# Swapping side chains on a minibinder for a ChrR-like cupin

Target, a bacterial ChrR-like cupin domain-containing protein (possibly one domain of it): MTHEPNHPNGTDHLPWAEVSPGFSLKLLRGEADGDTRALLLRLEPGTLVPRHRHEGEVHALNLAGHRKLLDTGEVVGPGGYVYEPAGNEDSWMAVGDEPVVVFVTVRGAMETLGADGGVAERSTTAGIAEYYRGVLARHGAGR

Starting minibinder, 81 residues: GYEAALKALKAVYKAGYLALMKEILERLERIENDPKIKSKKEKRRVKDEAKEEHLEVFQPLHDKFQAAKDAIEEANEAANQ

Predicted structure:
């Protein structure tokens, strides 16, 4: 288990890693053994997160912009907190004219669901960590 | 310069992002309120299809924005070498 560093002066030194069109993340901490991770997410206006299911719980704190929870119609703005229990399904999108930034903690895999209910993609801490490691290497080498 | 070019690029693409956002939100509302779709399960399926279609049209807009942004950044890096 690797102890990742703290970021006491902020995260501007970390690259935003795009994982799908208009949707980027920063991996702040990942613990593969328990499949847990702390992330910053950034979504450009109009970026939509399709229906997905979380194996474990999610805690989300909106830092900037507004996101709409498409199942309930609730709009979450800066300072807004959302909890998702294990097994929760959700879909949401960035609304308004400014990017959304959300701090999230996630336990367990996230499965993106197709319209037929089948699993189209599965995301884990180990997978995100490997992807982000490559982004960090390219960021340092390309600068 | 670089800052002005990047700002102008973001402004050009912002309208496209907002237009696509408006379109999907209106479409999802129309599906939710469609009296011909009686089942909650069928409404969910039709809405999820609309979301997938939105992602398909959103991607090329974002790809064009990203390519233009990369070109501006490459030009800036070359100018500073």
């Amino acid at each position: 288990m690797t102890h990742e560093p703290n970021h006491p002066n902020g995260t501007d030194h970390l690259p935003w890693a795009e994982v799908s069109p208009g949707f980027s993340l920063k991996l702040l901490r990942g613990e593969a053994d328990g499949d847990t991770r702390a992330l910053l997410l950034r979504l450009e206006p109009g970026t939509l997160v399709p229906r997905h299911r979380h194996e474990g719980e999610v805690h989300a704190l909106n830092l900037a912009g507004h996101r709409k929870l498409l199942d309930t119609g609730e709009v979450v703005g800066p300072g807004g907190y959302v909890y998702e229990p294990a097994g929760n399904e959700d879909s949401w999108m960035a609304v308004g004219d400014e990017p959304v930034v959300v701090f999230v903690t996630v336990r367990g895999a996230m499965e993106t669901l197709g319209a037929d209910g089948g699993v189209a993609e599965r995301s884990t801490t180990a997978g995100i960590a490997e992807y982000y490691r490559g982004v960090l290497a390219r960021h340092g080498a390309g600068r | 310069g670089y800052e002005a070019a990047l700002k102008a690029l973001k402004a050009v693409y912002k309208a496209g992002y907002l237009a696509l956002m408006k379109e999907i939100l209106e479409r999802l509302e129309r599906i939710e309120n469609d009296p011909k779709i009686k089942s909650k399960k069928e409404k969910r399926r039709v809405k999820d299809e609309a979301k997938e279609e939105h992602l398909e049209v959103f991607q090329p807009l974002h790809d064009k924005f990203q390519a233009a942004k990369d070109a501006i950044e490459e030009a800036n890096e070359a100018a500073n070498q």

The site spans strands and loops of the target. At its center, G46, L48 and M93 form a largely nonpolar surface. Around them lie the target's P21 and P45, the acidic E18, E44 and D97, and the basic R51. Binder helix 1 covers the side with target M93 and D97, while helix 2 runs from target R51 across L48 to P21 and E18.

All structures and binding effects described here are computed predictions, with no laboratory measurement behind them.

## The rim and the surface around target G46

When introduced together into this binder, K14->N and Q66->Y are predicted to impair binding severely. In the starting design, binder K14 lies against target D97 and forms a salt bridge with it, while binder Q66 only grazes target E18. The variant cannot be placed on the target with confidence, so its new contacts are unknown. Losing the charge pair is a plausible cause, but the two swaps cannot be separated. Neither is kept.

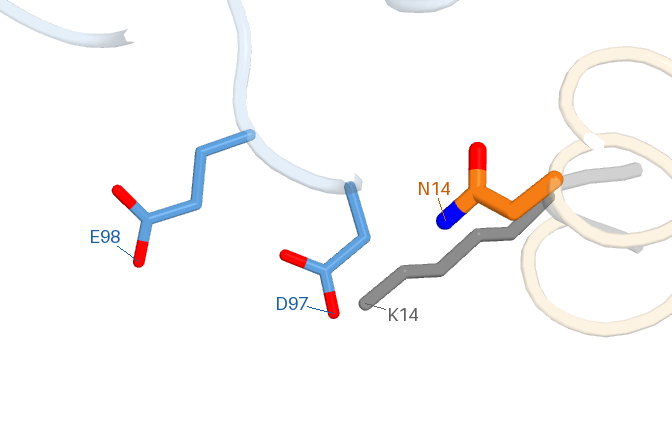
Binder K14->N beside target D97 and E98, with the old side chain in gray, the new one in orange and target residues in blue. Only one of the repeated predictions is pictured each time, with dashes for its possible hydrogen bonds; the text counts only contacts that most of the models share.

For F58->Q, predicted binding to the target is about steady. The binder's phenylalanine rests on target P21, G46 and T47. Glutamine trades that packing for a hydrogen bond to the G46 backbone, while binder H54 loses its own bond to that backbone. The new polar contact may roughly make up for what is lost. F58 stays.

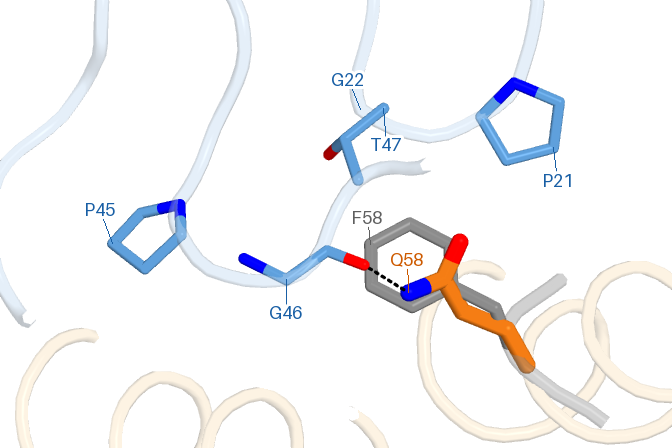
Binder F58->Q with target P21, G46 and T47.

M21->A — predicted call: no real difference. Binder M21 reaches across target G46, M93, V95 and G96, whereas alanine touches only G46. Elsewhere, binder E52 settles against target G114 and A115, and binder H54 and F58 lose contacts with target G46. The long methionine appears dispensable, but the starting design remains the best design so far.

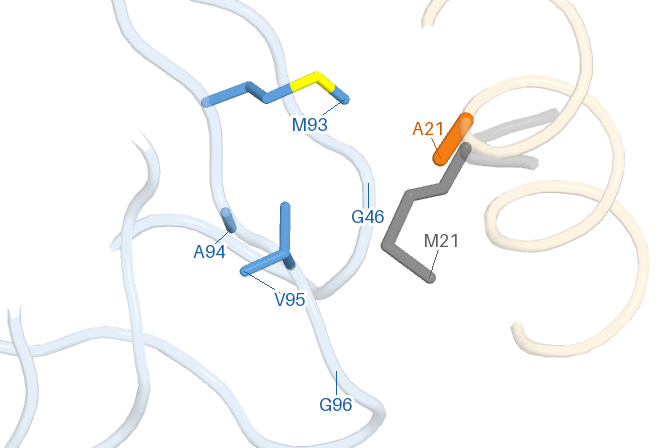
Binder M21->A with target G46, M93, V95 and G96.

Introducing Y17->R is expected to raise binding to the target. The binder's tyrosine only brushes target P45 and G46. Arginine lies along target E44 and P45, forming a salt bridge with the glutamate and a hydrogen bond to the proline backbone. A long, positively charged hydrogen-bond donor probably suits this edge, where a carboxylate sits beside a backbone carbonyl. R17 is carried forward.

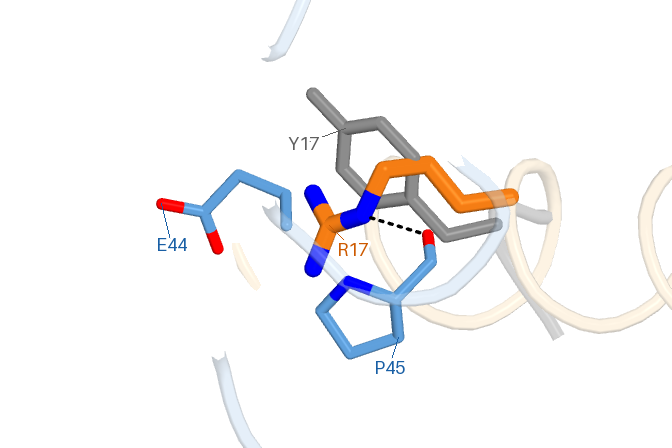
Binder Y17->R with target E44 and P45.

## Around target L48, M93 and P21

When introduced into the R17 binder, K51->Y is predicted to impair binding sharply. Binder K51 touches target L48, L70 and S91 and hydrogen-bonds to S91, with its positive charge close to target R51. Tyrosine keeps the packing and the bond and removes the like-charge pairing. However, binder D48 loses contact with target A115, and binder F58 with target G46 and T47. The bulky ring may disturb how helix 2 sits, and the swap is dropped.

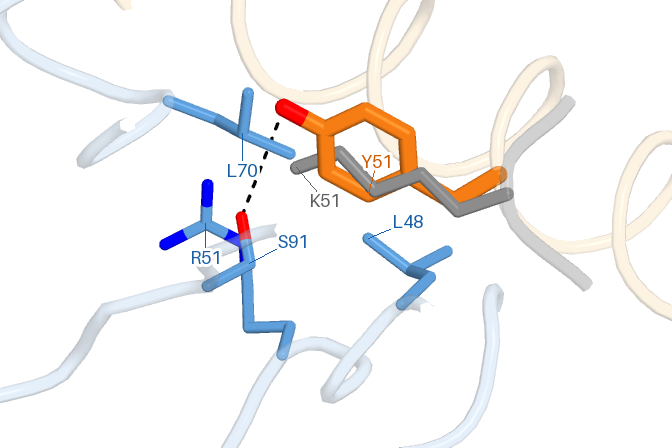
Binder K51->Y with target L48, R51, L70 and S91.

For Q59->R, modelled binding is essentially unchanged. Glutamine and arginine both rest against target P21, and the added charge finds no partner on the target. Either long polar side chain seems able to supply this modest contact. The best design so far keeps Q59.

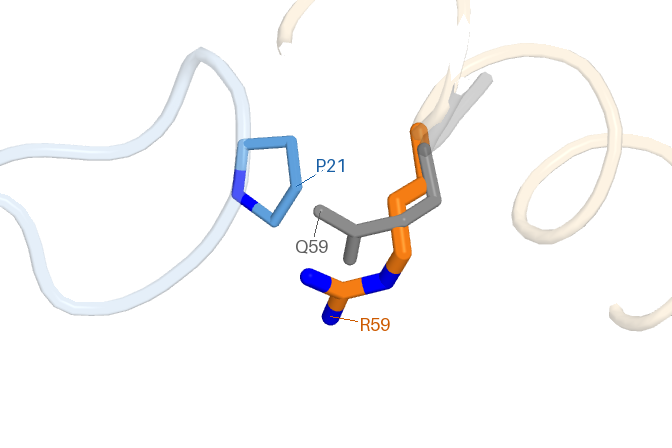
Binder Q59->R with target P21.

M21->A with I24->L — predicted call: better. Binder A21 still touches target G46 and M93 but gives up V95. Binder L24 keeps isoleucine's contact with target M93 and also reaches target L48. Nearby, binder L18 moves from target D97 to P45, and binder R17 loses its salt bridge with target E44 and its packing against P45.

Leucine branches farther from the backbone than isoleucine, which may help it span the nonpolar center. M21->A alone makes little difference in the starting design, hinting at a role for L24, but I24->L is not tested separately and the gain belongs to the pair. Both swaps join R17 in the best design so far.

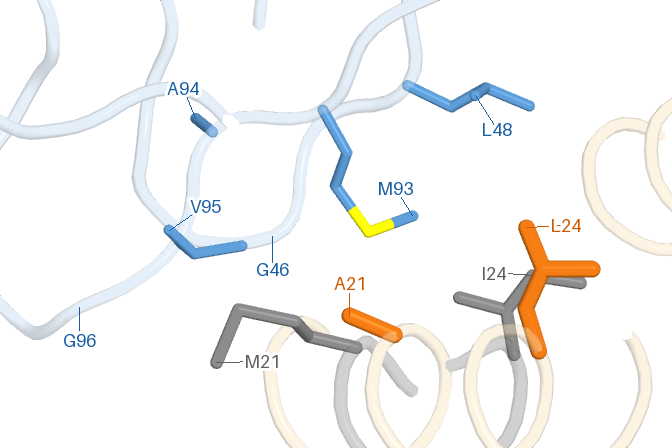
Binder M21->A and I24->L with target G46, L48, M93 and V95.

## The target's proline-bearing loops

Introducing Q59->V and H62->R is expected to lower binding. Binder position 59 makes only glancing contact with target P21 before and after. At binder position 62, histidine's hydrogen bond to target E18 becomes an arginine salt bridge, and packing against target P21 persists. These contacts do not explain the decline. Valine's weak preference for helices or arginine's flexibility could contribute, but neither swap is isolated. Both are discarded.

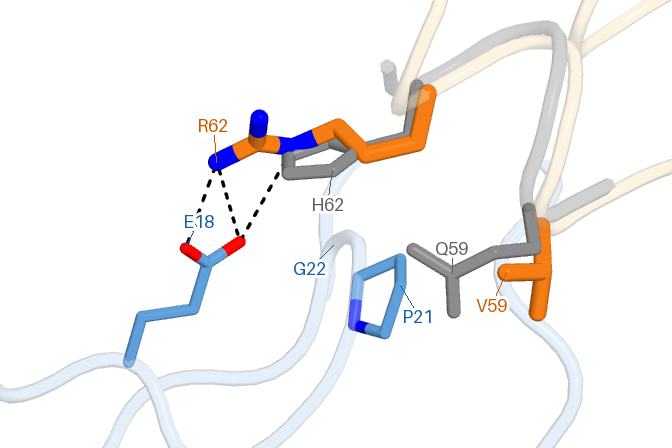
Binder Q59->V and H62->R with target E18, P21 and G22.

When introduced into this binder, L55->P and F58->V greatly impair computed binding. Binder L55 normally covers target L48 and P50, and binder F58 covers target P21 and G46. Neither replacement holds a lasting contact, and binder R17 shifts its hydrogen bonding from target P45 to P21 and T47. Proline tends to disrupt helices and valine has much less reach than phenylalanine, so either could be responsible. L55 and F58 stay.

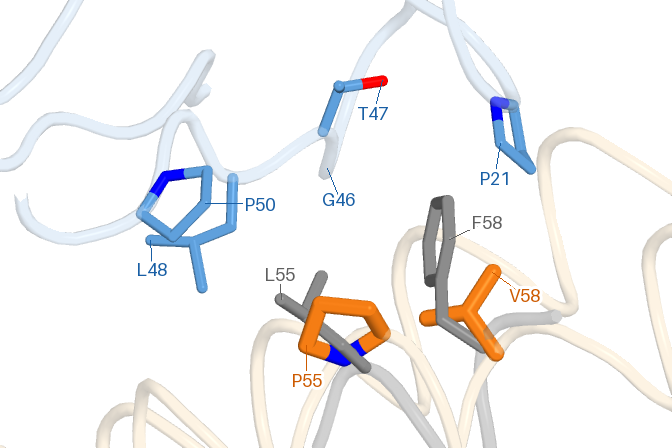
Binder L55->P and F58->V with target P21, G46, L48 and P50.

For L18->I, predicted binding holds about steady. Both side chains lie against target P45, and the only other change is a lost contact between binder E49 and target A115. This spot seems to accept either shape of nonpolar side chain. L18 is retained.

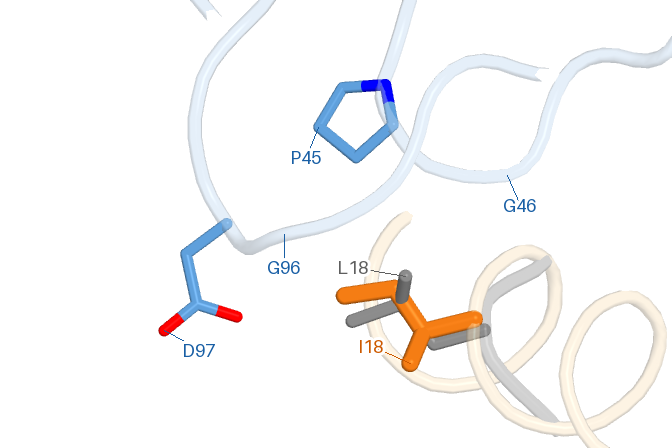
Binder L18->I with target P45, G46, G96 and D97.

Q59->M — predicted call: worse. Methionine sits more fully against target P21 than glutamine does, and binder L28 and K51 gain contact with target L70. However, binder H62 loses its hydrogen bond to target E18, and binder E49 leaves target A115. The lost hydrogen bond may outweigh the extra packing. The swap is not kept.

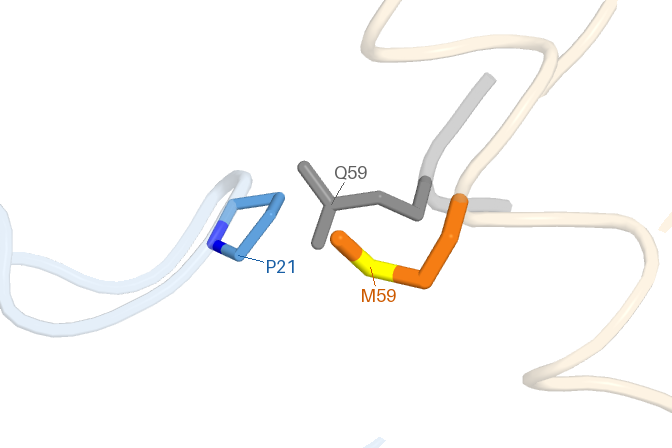
Binder Q59->M with target P21.

Introducing F58->L is predicted to lower binding. The binder's ring spans target P21 and G46, whereas leucine scarcely reaches P21. Since glutamine is tolerated here in the starting design, an aromatic ring does not seem essential. More likely, leucine gives up the packing without offering a hydrogen bond in return. F58 stays.

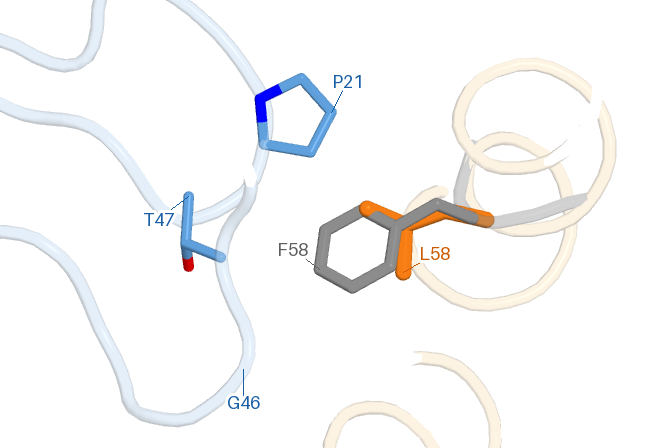
Binder F58->L with target P21, G46 and T47.

## From target M93 to target R51

When introduced together, A21->L and R44->S are expected to impair binding heavily. Binder L21 adds target V95 to alanine's contacts with G46 and M93, but binder L24 comes away from target L48 and binder L25 from target M93. Binder R44, though close to the like-charged target R51, forms a salt bridge with target E89, and serine makes no stable contact in its place.

The branched leucine may crowd its neighbors, or the missing salt bridge may be costly. Size alone is a doubtful explanation, since methionine and alanine fare alike at binder position 21 in the starting design. Neither swap is carried forward.

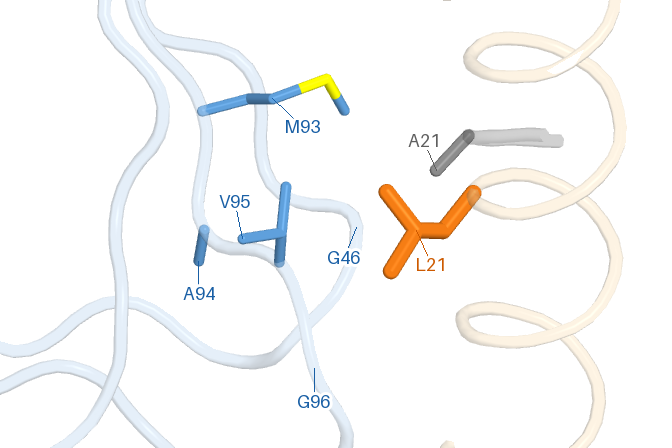
Binder A21->L with target G46, M93 and V95.

For K51->Q, modelled binding to the target is higher. Glutamine preserves lysine's packing against target L48 and its hydrogen bond to target S91, and adds a hydrogen bond to the backbone of target R51. The gain comes even as binder R44 loses its salt bridge with target E89. Tyrosine also removes the charge here yet fares far worse, so the likelier advantage is a compact amide that can bond to both partners. Q51 enters the best design so far.

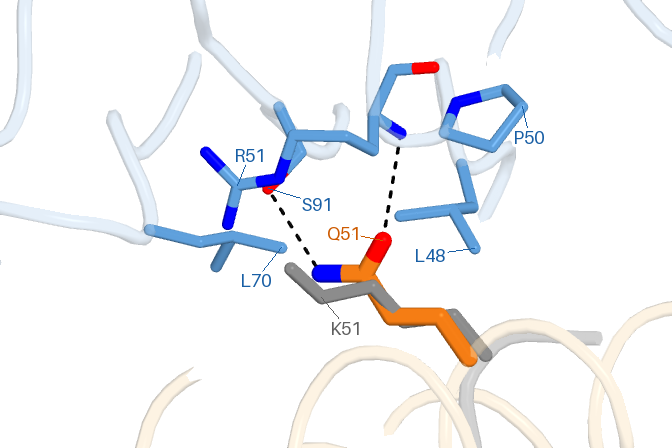
Binder K51->Q with target L48, R51 and S91.

## The outer stretch of binder helix 2

H62->N — predicted call: worse. Asparagine keeps histidine's contact with target P21 but loses the hydrogen bond to target E18, probably because it is shorter. Binder R44 also switches its salt bridge from target D71 to E89. The E18 bond is likewise lost with Q59->M, which supports the inference that it matters. H62 stays.

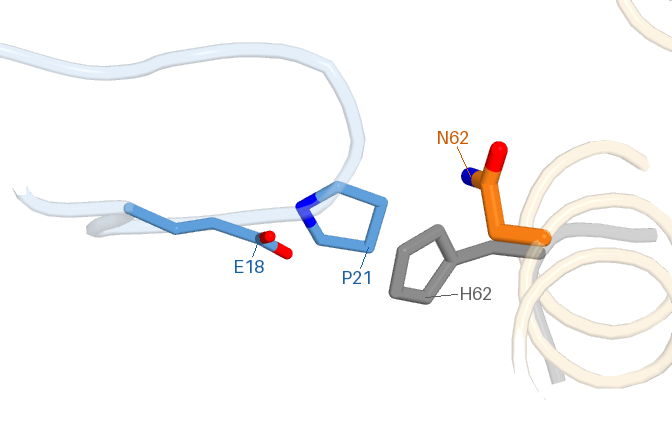
Binder H62->N with target E18 and P21.

Introducing E73->D is expected to leave binding largely intact. Neither acidic side chain makes a lasting contact with the target. Binder R44 loses its salt bridge with target D71 at little apparent cost, suggesting that this pairing is secondary. E73 is retained.

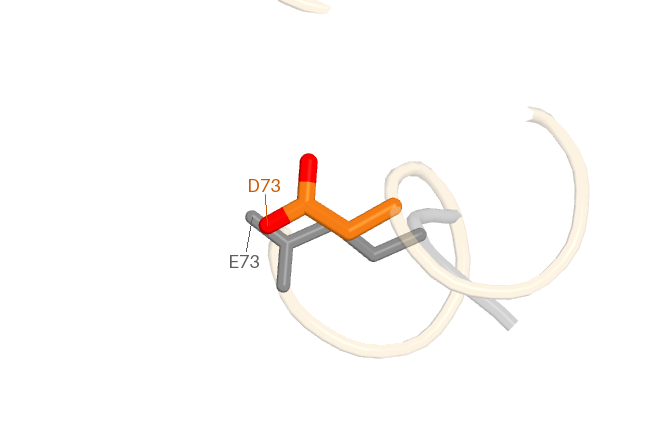
Binder E73->D, with no target residue near enough to be drawn.

## What this target wants from a binder

The best design overall carries Y17->R, M21->A, I24->L and K51->Q. It is predicted to bind far better than the starting design, and its interface is modelled with confidence.

Final sequence: GYEAALKALKAVYKAGRLALAKELLERLERIENDPKIKSKKEKRRVKDEAQEEHLEVFQPLHDKFQAAKDAIEEANEAANQ

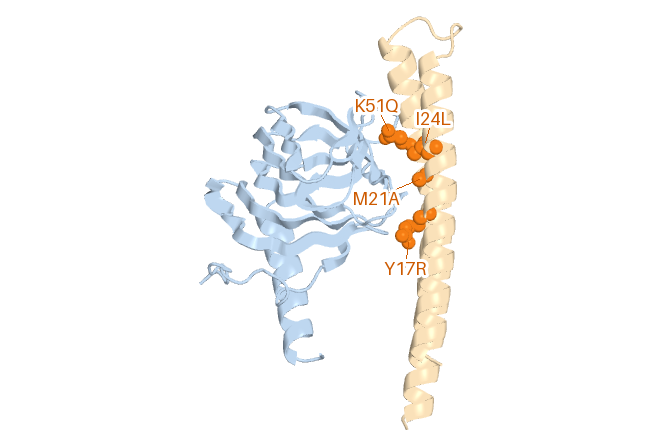
The whole final complex, with the target in pale blue, the binder in pale orange and side chains that differ from the start as orange spheres.

The predictions favor nonpolar cover over the center of the site. On binder helix 1, a small A21 against target G46 and M93 works in combination with L24 against target L48. Binder L25 and L28 extend the cover over target M93 and L70, and binder position 18 takes leucine or isoleucine against target P45. On helix 2, binder L55 covers target L48 and P50, and binder F58 reaches target P21.

Around that center, the predictions favor polar side chains of suitable reach. Binder K14 pairs with target D97, and binder D48 with target R51. Binder R17 bonds to the target's P45 backbone, binder Q51 to target S91 and the R51 backbone, and binder H62 to target E18.

In the binder, they disfavor tyrosine at 51, leucine at 58, methionine at 59 and asparagine at 62. They also disfavor K14->N with Q66->Y, Q59->V with H62->R, L55->P with F58->V, and A21->L with R44->S, though only as pairs. Added packing or a new salt bridge does not guarantee better predicted binding, so each swap is best judged alongside the contacts its neighbors keep or lose.